Client: What surface does the binder cover? The target is a DUF4325 domain-containing protein from Pedobacter kyungheensis: MDMRFTITVSLQGPGEKKTTYGRFCIGDDKNIAMEIFSRLSGKPENDSGFALIMEFFEEVMGLPVPCGRLYCALGELKENIAFISKEIFRIANLENKDIAPLS

The starting nanobody is: QVQLVESGGGLVQVGGSLRLSCVVSGSDFATKLVGWYRQAPGKRREMVADILYPGFTDYAGSVKGRFTISRDNAKKTSYLQMNNVKPEDTGVYYCRLLGPHEYWGQGTQVTVSS

Computed backbone of the complex, before any changes:
Amino acid sequence: MDMRFTITVSLQGPGEKKTTYGRFCIGDDKNIAMEIFSRLSGKPENDSGFALIMEFFEEVMGLPVPCGRLYCALGELKENIAFISKEIFRIANLENKDIAPLS
Amino acid sequence: QVQLVESGGGLVQVGGSLRLSCVVSGSDFATKLVGWYRQAPGKRREMVADILYPGFTDYAGSVKGRFTISRDNAKKTSYLQMNNVKPEDTGVYYCRLLGPHEYWGQGTQVTVSS
Repeated sequence: MDMRFTITVSLQGPGEKKTTYGRFCIGDDKNIAMEIFSRLSGKPENDSGFALIMEFFEEVMGLPVPCGRLYCALGELKENIAFISKEIFRIANLENKDIAPLS
Repeated sequence: QVQLVESGGGLVQVGGSLRLSCVVSGSDFATKLVGWYRQAPGKRREMVADILYPGFTDYAGSVKGRFTISRDNAKKTSYLQMNNVKPEDTGVYYCRLLGPHEYWGQGTQVTVSS
């Protein structure tokens, strides 16, 4: 699976640098990636001192370009991760239907 | 209750321009994917353009360079600017709002005449 589009999971406390805990590679199909990110739950604005942040990136000329951001409650993050995981497996299965020899 | 209301459709001459609007109510807007789809008689509904954030868009090949999608989050509104229209652009144009749930508008008719 190509790594053109990614979704990251990060935590940021008040006055602190953002720390990234996870990164999901969601392929190179722009429309599929946009749809995956759009189905995630979260808010566009942070209304607390601590933030759980999910960010959507596109790799452009080798550099990650931020394309979207959600602020998530912990329960939303759990559901979002489960959804992304299911979508990654769905995409991988579709690509494996294009025949590849076993080595 | 979520509602999507399209407007701005009508008759336009080949090579002309038309601007469609989609106003969303009853839902947050800024984090959701807005799409424009169209359906000609006897054909399947097809994607025309999508926008997630300003400057982050995707287009069907048949409209790239002629149509421009945009959004105004303060007004919960998306626009589809249709330039240099062709007869094959004729159809009913639908607005789609995609988040955890999917919503569609009622559609607005666009007819391209020569």

Consultant: It covers a helical stretch from K30 to R39, the following loop through P44, and strand residues including F5, F56, E58 and C67 to L70. Numbering is sequential along each chain, with no antibody scheme. Every structure and binding outcome here comes from computation rather than experiment.

Client: Each step modifies the parent sequence, meaning the best design so far. Is it true that the binder substitution F56->W, in CDR2, would leave binding unaffected?

Consultant: No, predicted binding drops. The binder's F56 rests against target F5, K30, M34, F56, E58 and C67. Tryptophan keeps these contacts except E58, while binder L52 loses target F56. The larger ring probably fits less well.

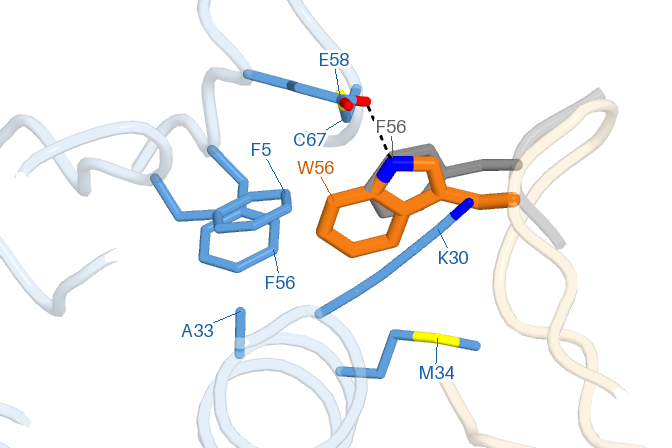
Binder F56->W near target K30, M34, F56 and E58, with the old side chain gray, the new one orange and target residues blue. These views use one predicted model apiece and draw its polar contacts as dashes; the description keeps to bonds found in a majority of the models.

Client: How would you classify I51->L in CDR2: enhancing, neutral or detrimental?

Consultant: Strongly detrimental, by prediction. I51 only grazes target M34, yet with leucine no reliable binding arrangement emerges. That slight contact doesn't explain the loss; isoleucine's branching may support the shape of CDR2.

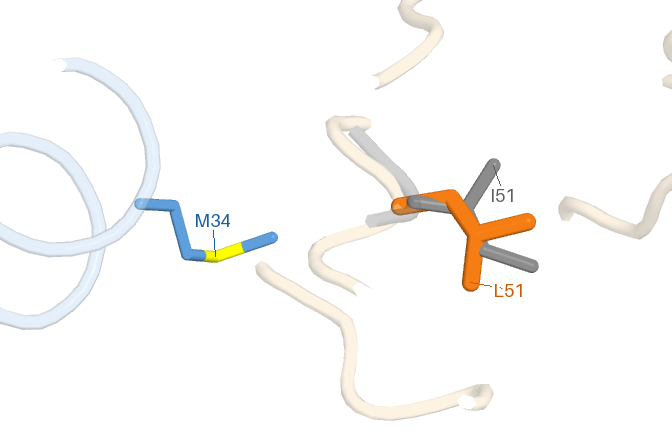
Binder I51->L beside target M34, overlaid on the parent's pose.

Client: Is the variant with A30->L in CDR1 and F56->Y in CDR2 predicted to bind more strongly?

Consultant: Yes, it appears to. Leucine settles against target P44, which alanine hardly reaches. Tyrosine gives up target F5 but keeps the ring's other contacts and adds a hydrogen bond to target E58. Binder D50 also gains a hydrogen bond to target N31, and binder D58 meets target M34, while binder Y53 eases off target C67. Either substitution could be responsible, and both enter the parent sequence.

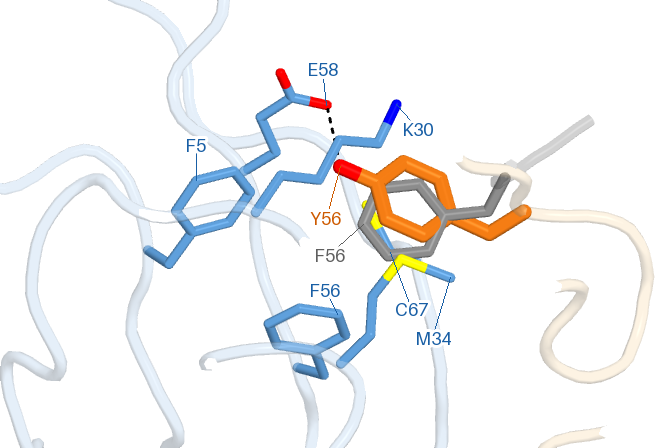
Binder F56->Y among target F5, K30, M34, F56, E58 and C67.

Client: Does R96->Y in CDR3 leave affinity intact?

Consultant: No, predicted affinity drops sharply. R96 forms a salt bridge with target E35, though it also lies near the positive target R39. With tyrosine, the complex can't be modelled with confidence. Pairing with E35 seems to matter more than relieving any repulsion from R39.

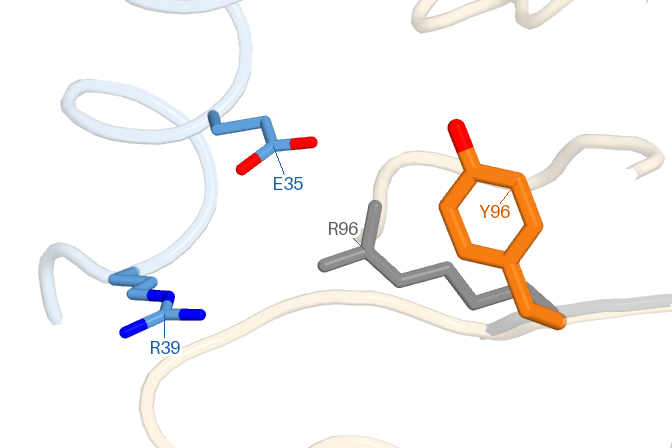
Binder R96->Y near target E35 and R39, overlaid on the parent's pose.

Client: Would L33->D in CDR1 leave binding unaffected?

Consultant: No, modelled binding falls steeply. L33 lies against M34, E35 and S38 on the target helix, whereas the aspartate variant finds no dependable placement. Losing leucine's nonpolar surface is a likely cause, perhaps compounded by a negative charge beside E35.

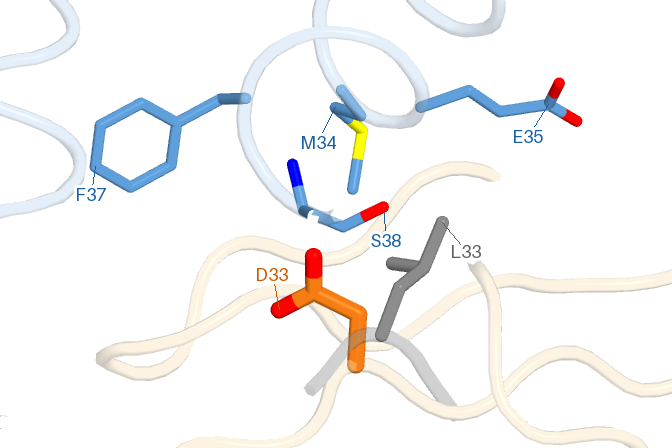
Binder L33->D near target M34, E35 and S38, overlaid on the parent's pose.

Client: Are L52->A in CDR2 and L98->I in CDR3 together enhancing, neutral or detrimental?

Consultant: Severely detrimental, the predictions say. L52 contacts target M34 and F56, and L98 lies along target E35 and R39; the variant has no credible bound arrangement. Alanine removes hydrophobic bulk and isoleucine moves a branch toward the backbone, so either could spoil the fit.

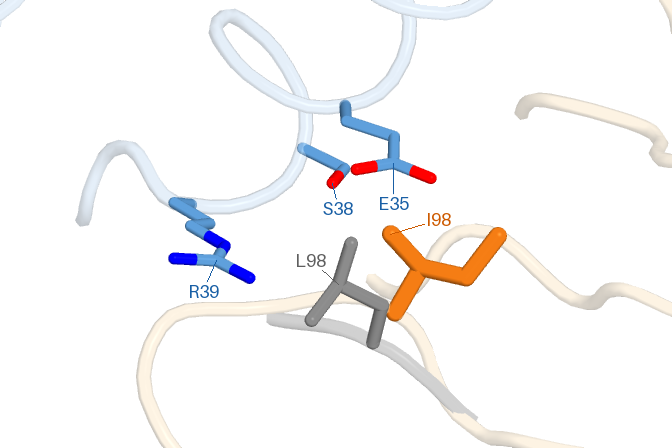
Binder L98->I near target E35, S38 and R39, overlaid on the parent's pose.

Client: Is the Y53->F variant, in CDR2, expected to bind more strongly?

Consultant: Yes, it is predicted to. Tyrosine only brushes target C67 and G68, while phenylalanine nestles against both and reaches target F37. Binder L52 loses target F56, and binder D58 loses target K30 and M34. Shedding the hydroxyl may suit this largely nonpolar patch. F53 joins the parent sequence.

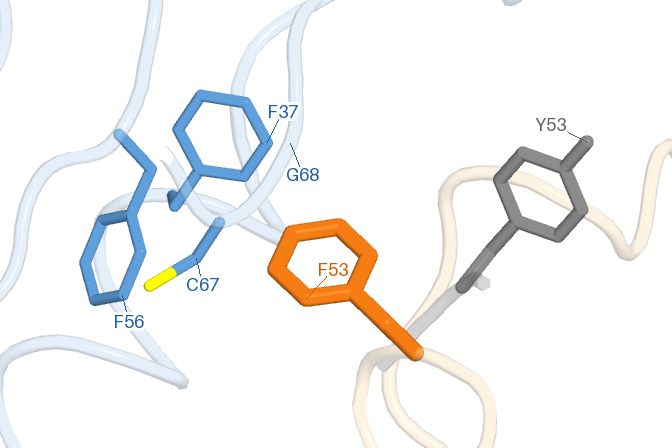
Binder Y53->F among target F37, F56, C67 and G68.

Client: Does affinity stay intact with Y56->D?

Consultant: No, computed affinity drops. Aspartate retains only target C67 from the ring's broad contacts, and puts a negative charge near target E58, where tyrosine makes a hydrogen bond. Binder L52 also trades target S38 for F56. Lost packing and repulsion probably both contribute.

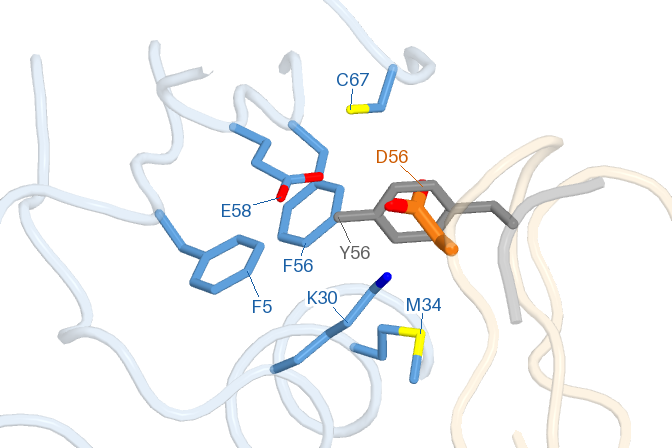
Binder Y56->D near target K30, M34, F56, E58 and C67.

Client: Is it true that T31->P in CDR1 would make no difference to binding?

Consultant: No, predicted binding is far weaker. Threonine contacts target P44 and L70, and proline keeps only L70. The binder shifts on the target, and its L98 loses a backbone hydrogen bond to target S38. Proline's constrained backbone may bend CDR1 out of place.

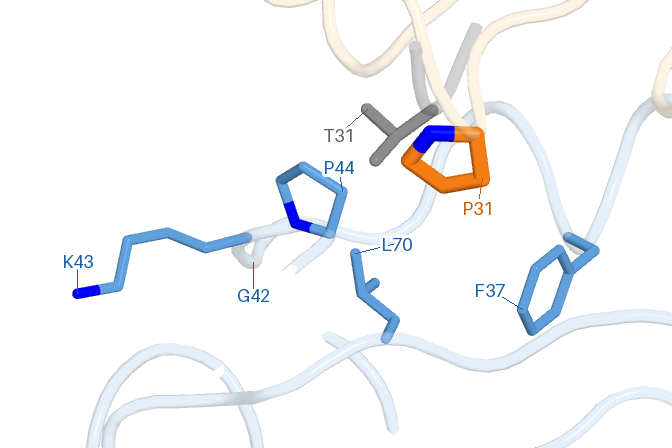
Binder T31->P near target K43, P44 and L70.

Client: How would you classify F53->P?

Consultant: Neutral, by prediction. The ring's contacts with target F37, C67 and G68 vanish, and proline makes no lasting ones. Binder T31 gains target K43, L33 trades target E35 for S38, L52 trades target S38 for F56, and L98 loses its hydrogen bond to S38. These rearrangements may compensate, but the ring appears dispensable, so its packing may not be the whole reason it outperforms tyrosine. The parent sequence keeps F53.

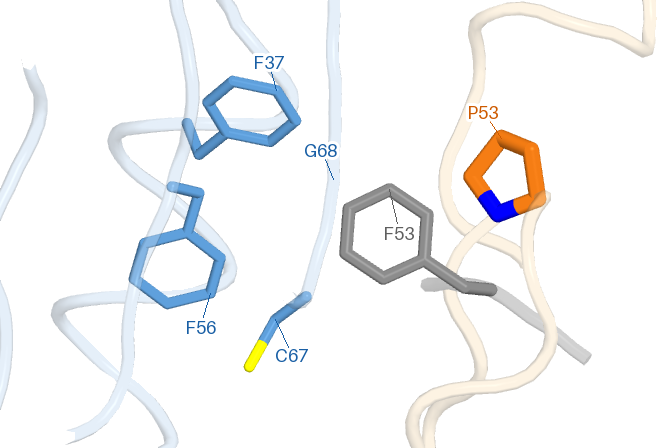
Binder F53->P near target F37, F56, C67 and G68.

Client: Is the variant with F53->N and L98->H predicted to bind more strongly?

Consultant: No, it appears to bind much more weakly. Asparagine loses target F37 and only skims C67 and G68. Histidine keeps leucine's contacts with target E35 and R39, and a hydrogen bond to S38 replaces the backbone one. Binder L52 and D58 even regain contacts, so the drop is not fully explained. Greater polarity at either position could be costly.

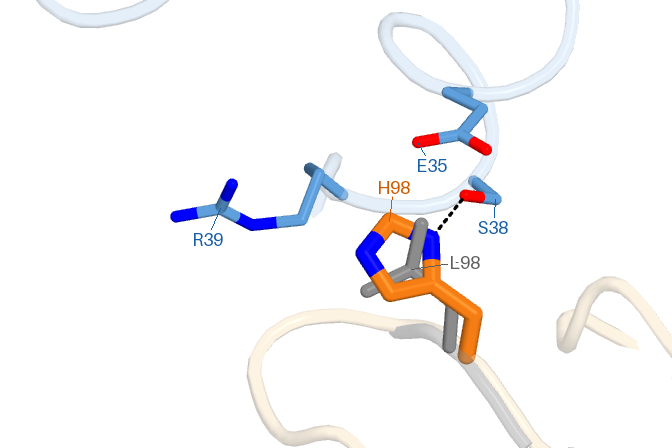
Binder L98->H beside target E35, S38 and R39.

Client: Do L33->G and the CDR3 substitution P100->L leave affinity intact?

Consultant: No, predicted affinity collapses. In the parent sequence, L33 covers target M34 and E35, and P100 leans on target R39; the variant yields no trustworthy complex. Glycine removes a side chain, and both substitutions free the backbone, so I can't assign the loss to either.

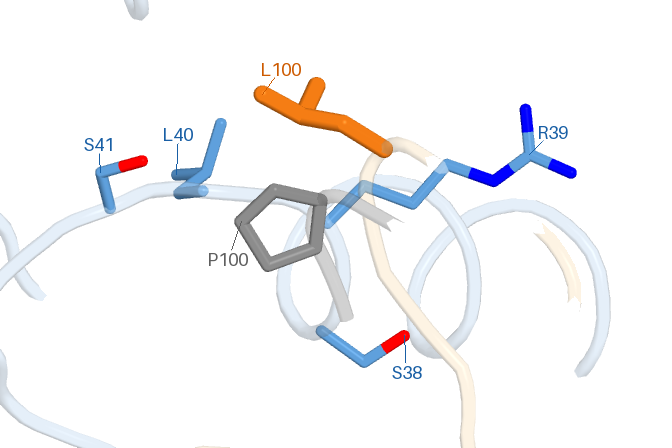
Binder P100->L near target S38, R39, L40 and S41.

Client: Would G99->T in CDR3 leave binding unaffected?

Consultant: Yes, essentially unaffected in the prediction. Both residues sit at the fringe of target S38 and R39. Binder K32 gains hydrogen bonds to the backbone of target S38 and L40, and the binder's L33 backbone gains one to S38, but these bring no clear benefit. The parent sequence keeps G99.

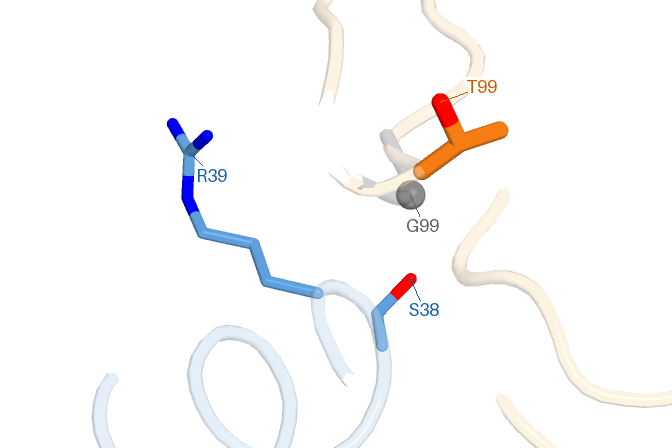
Binder G99->T beside target S38 and R39.

Client: Is L33->N enhancing, neutral or detrimental?

Consultant: It is predicted to be highly detrimental. No convincing interface forms to replace leucine's contacts with target M34 and E35. Asparagine is uncharged and close to leucine in size, which suggests that aspartate's problem goes beyond charge and that this site wants a nonpolar side chain.

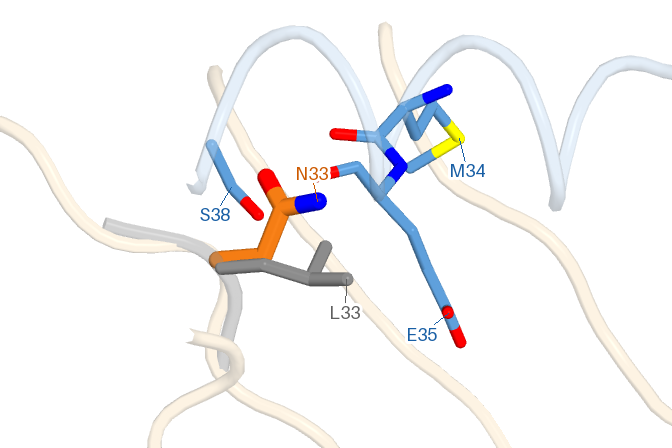
Binder L33->N near target M34, E35 and S38, overlaid on the parent's pose.

Client: Is the L33->Y variant expected to bind more strongly?

Consultant: No, predicted binding is much weaker, again with no reliable placement. Tyrosine offers plenty of nonpolar surface, but its long, flat ring may not fit where leucine meets target M34 and E35. Shape seems to matter alongside hydrophobicity.

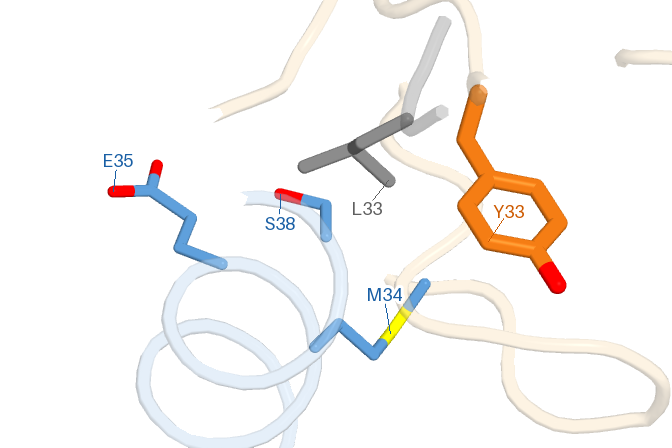
Binder L33->Y near target M34, E35 and S38, overlaid on the parent's pose.

Client: Does T31->L leave affinity intact?

Consultant: Predicted affinity actually increases. Leucine keeps threonine's contacts with target P44 and L70 and extends to K43. A longer nonpolar side chain plausibly suits these neighbors, including the hydrocarbon part of the lysine, without proline's backbone constraint. L31 is carried into the parent sequence.

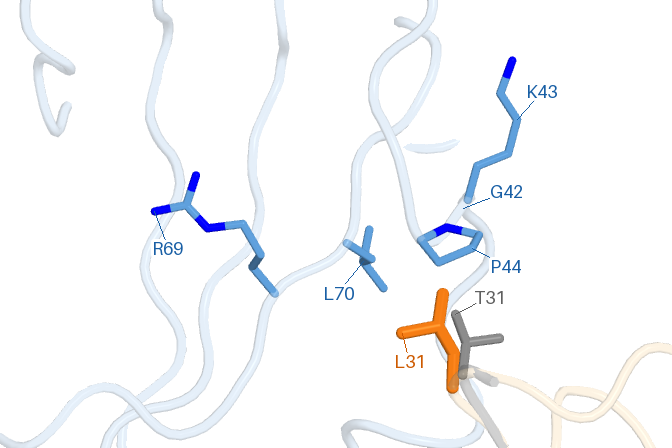
Binder T31->L among target G42, K43, P44, R69 and L70.

Client: Is it true that L33->A with the CDR2 substitution D58->E would leave binding unaffected?

Consultant: No, computed binding drops heavily. L33 sits against target M34 and E35, while D58 makes only glancing contact with target K30, N31 and M34; the variant can't be placed with confidence. Given the other results at position 33, I suspect the shortened side chain, but neither substitution is seen alone.

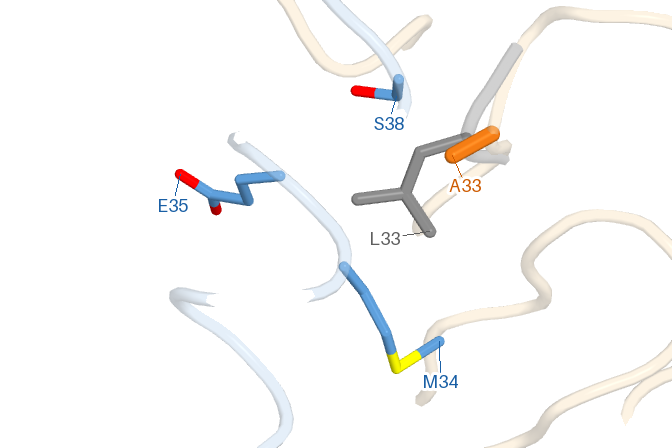
Binder L33->A near target M34, E35 and S38, overlaid on the parent's pose.

Client: Which design comes out best?

Consultant: The one carrying A30->L, T31->L, Y53->F and F56->Y. It is predicted to bind far better than the starting nanobody, with a confidently modelled interface: QVQLVESGGGLVQVGGSLRLSCVVSGSDFLLKLVGWYRQAPGKRREMVADILFPGYTDYAGSVKGRFTISRDNAKKTSYLQMNNVKPEDTGVYYCRLLGPHEYWGQGTQVTVSS

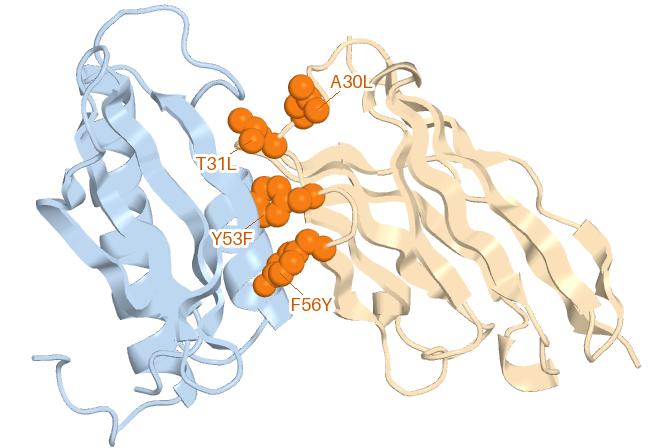
The whole final complex, with the target pale blue, the binder pale orange and side chains that differ from the start as orange spheres.

Client: What does this target want from a binder?

Consultant: The predictions favor close nonpolar packing on the target helix, supported by a few polar partners. On the binder, that means leucine at 33 against target M34 and E35, and arginine at 96 pairing with E35. They also favor keeping I51, although it hardly touches the target. L52, L98 and P100 line the helix too and seem worth retaining, though they change only in paired substitutions.

Beside the helix, the predictions favor leucine at binder 31 against target K43, P44 and L70, and a six-membered aromatic ring at 56, where tyrosine can hydrogen bond to target E58. That tyrosine's benefit can't be separated from that of leucine at 30, on target P44. Binder 53 prefers phenylalanine to tyrosine but also accepts proline, and 99 tolerates threonine.

They disfavor polar or bulky replacements at binder 33, tyrosine at 96, leucine at 51, proline at 31, and tryptophan or aspartate at 56.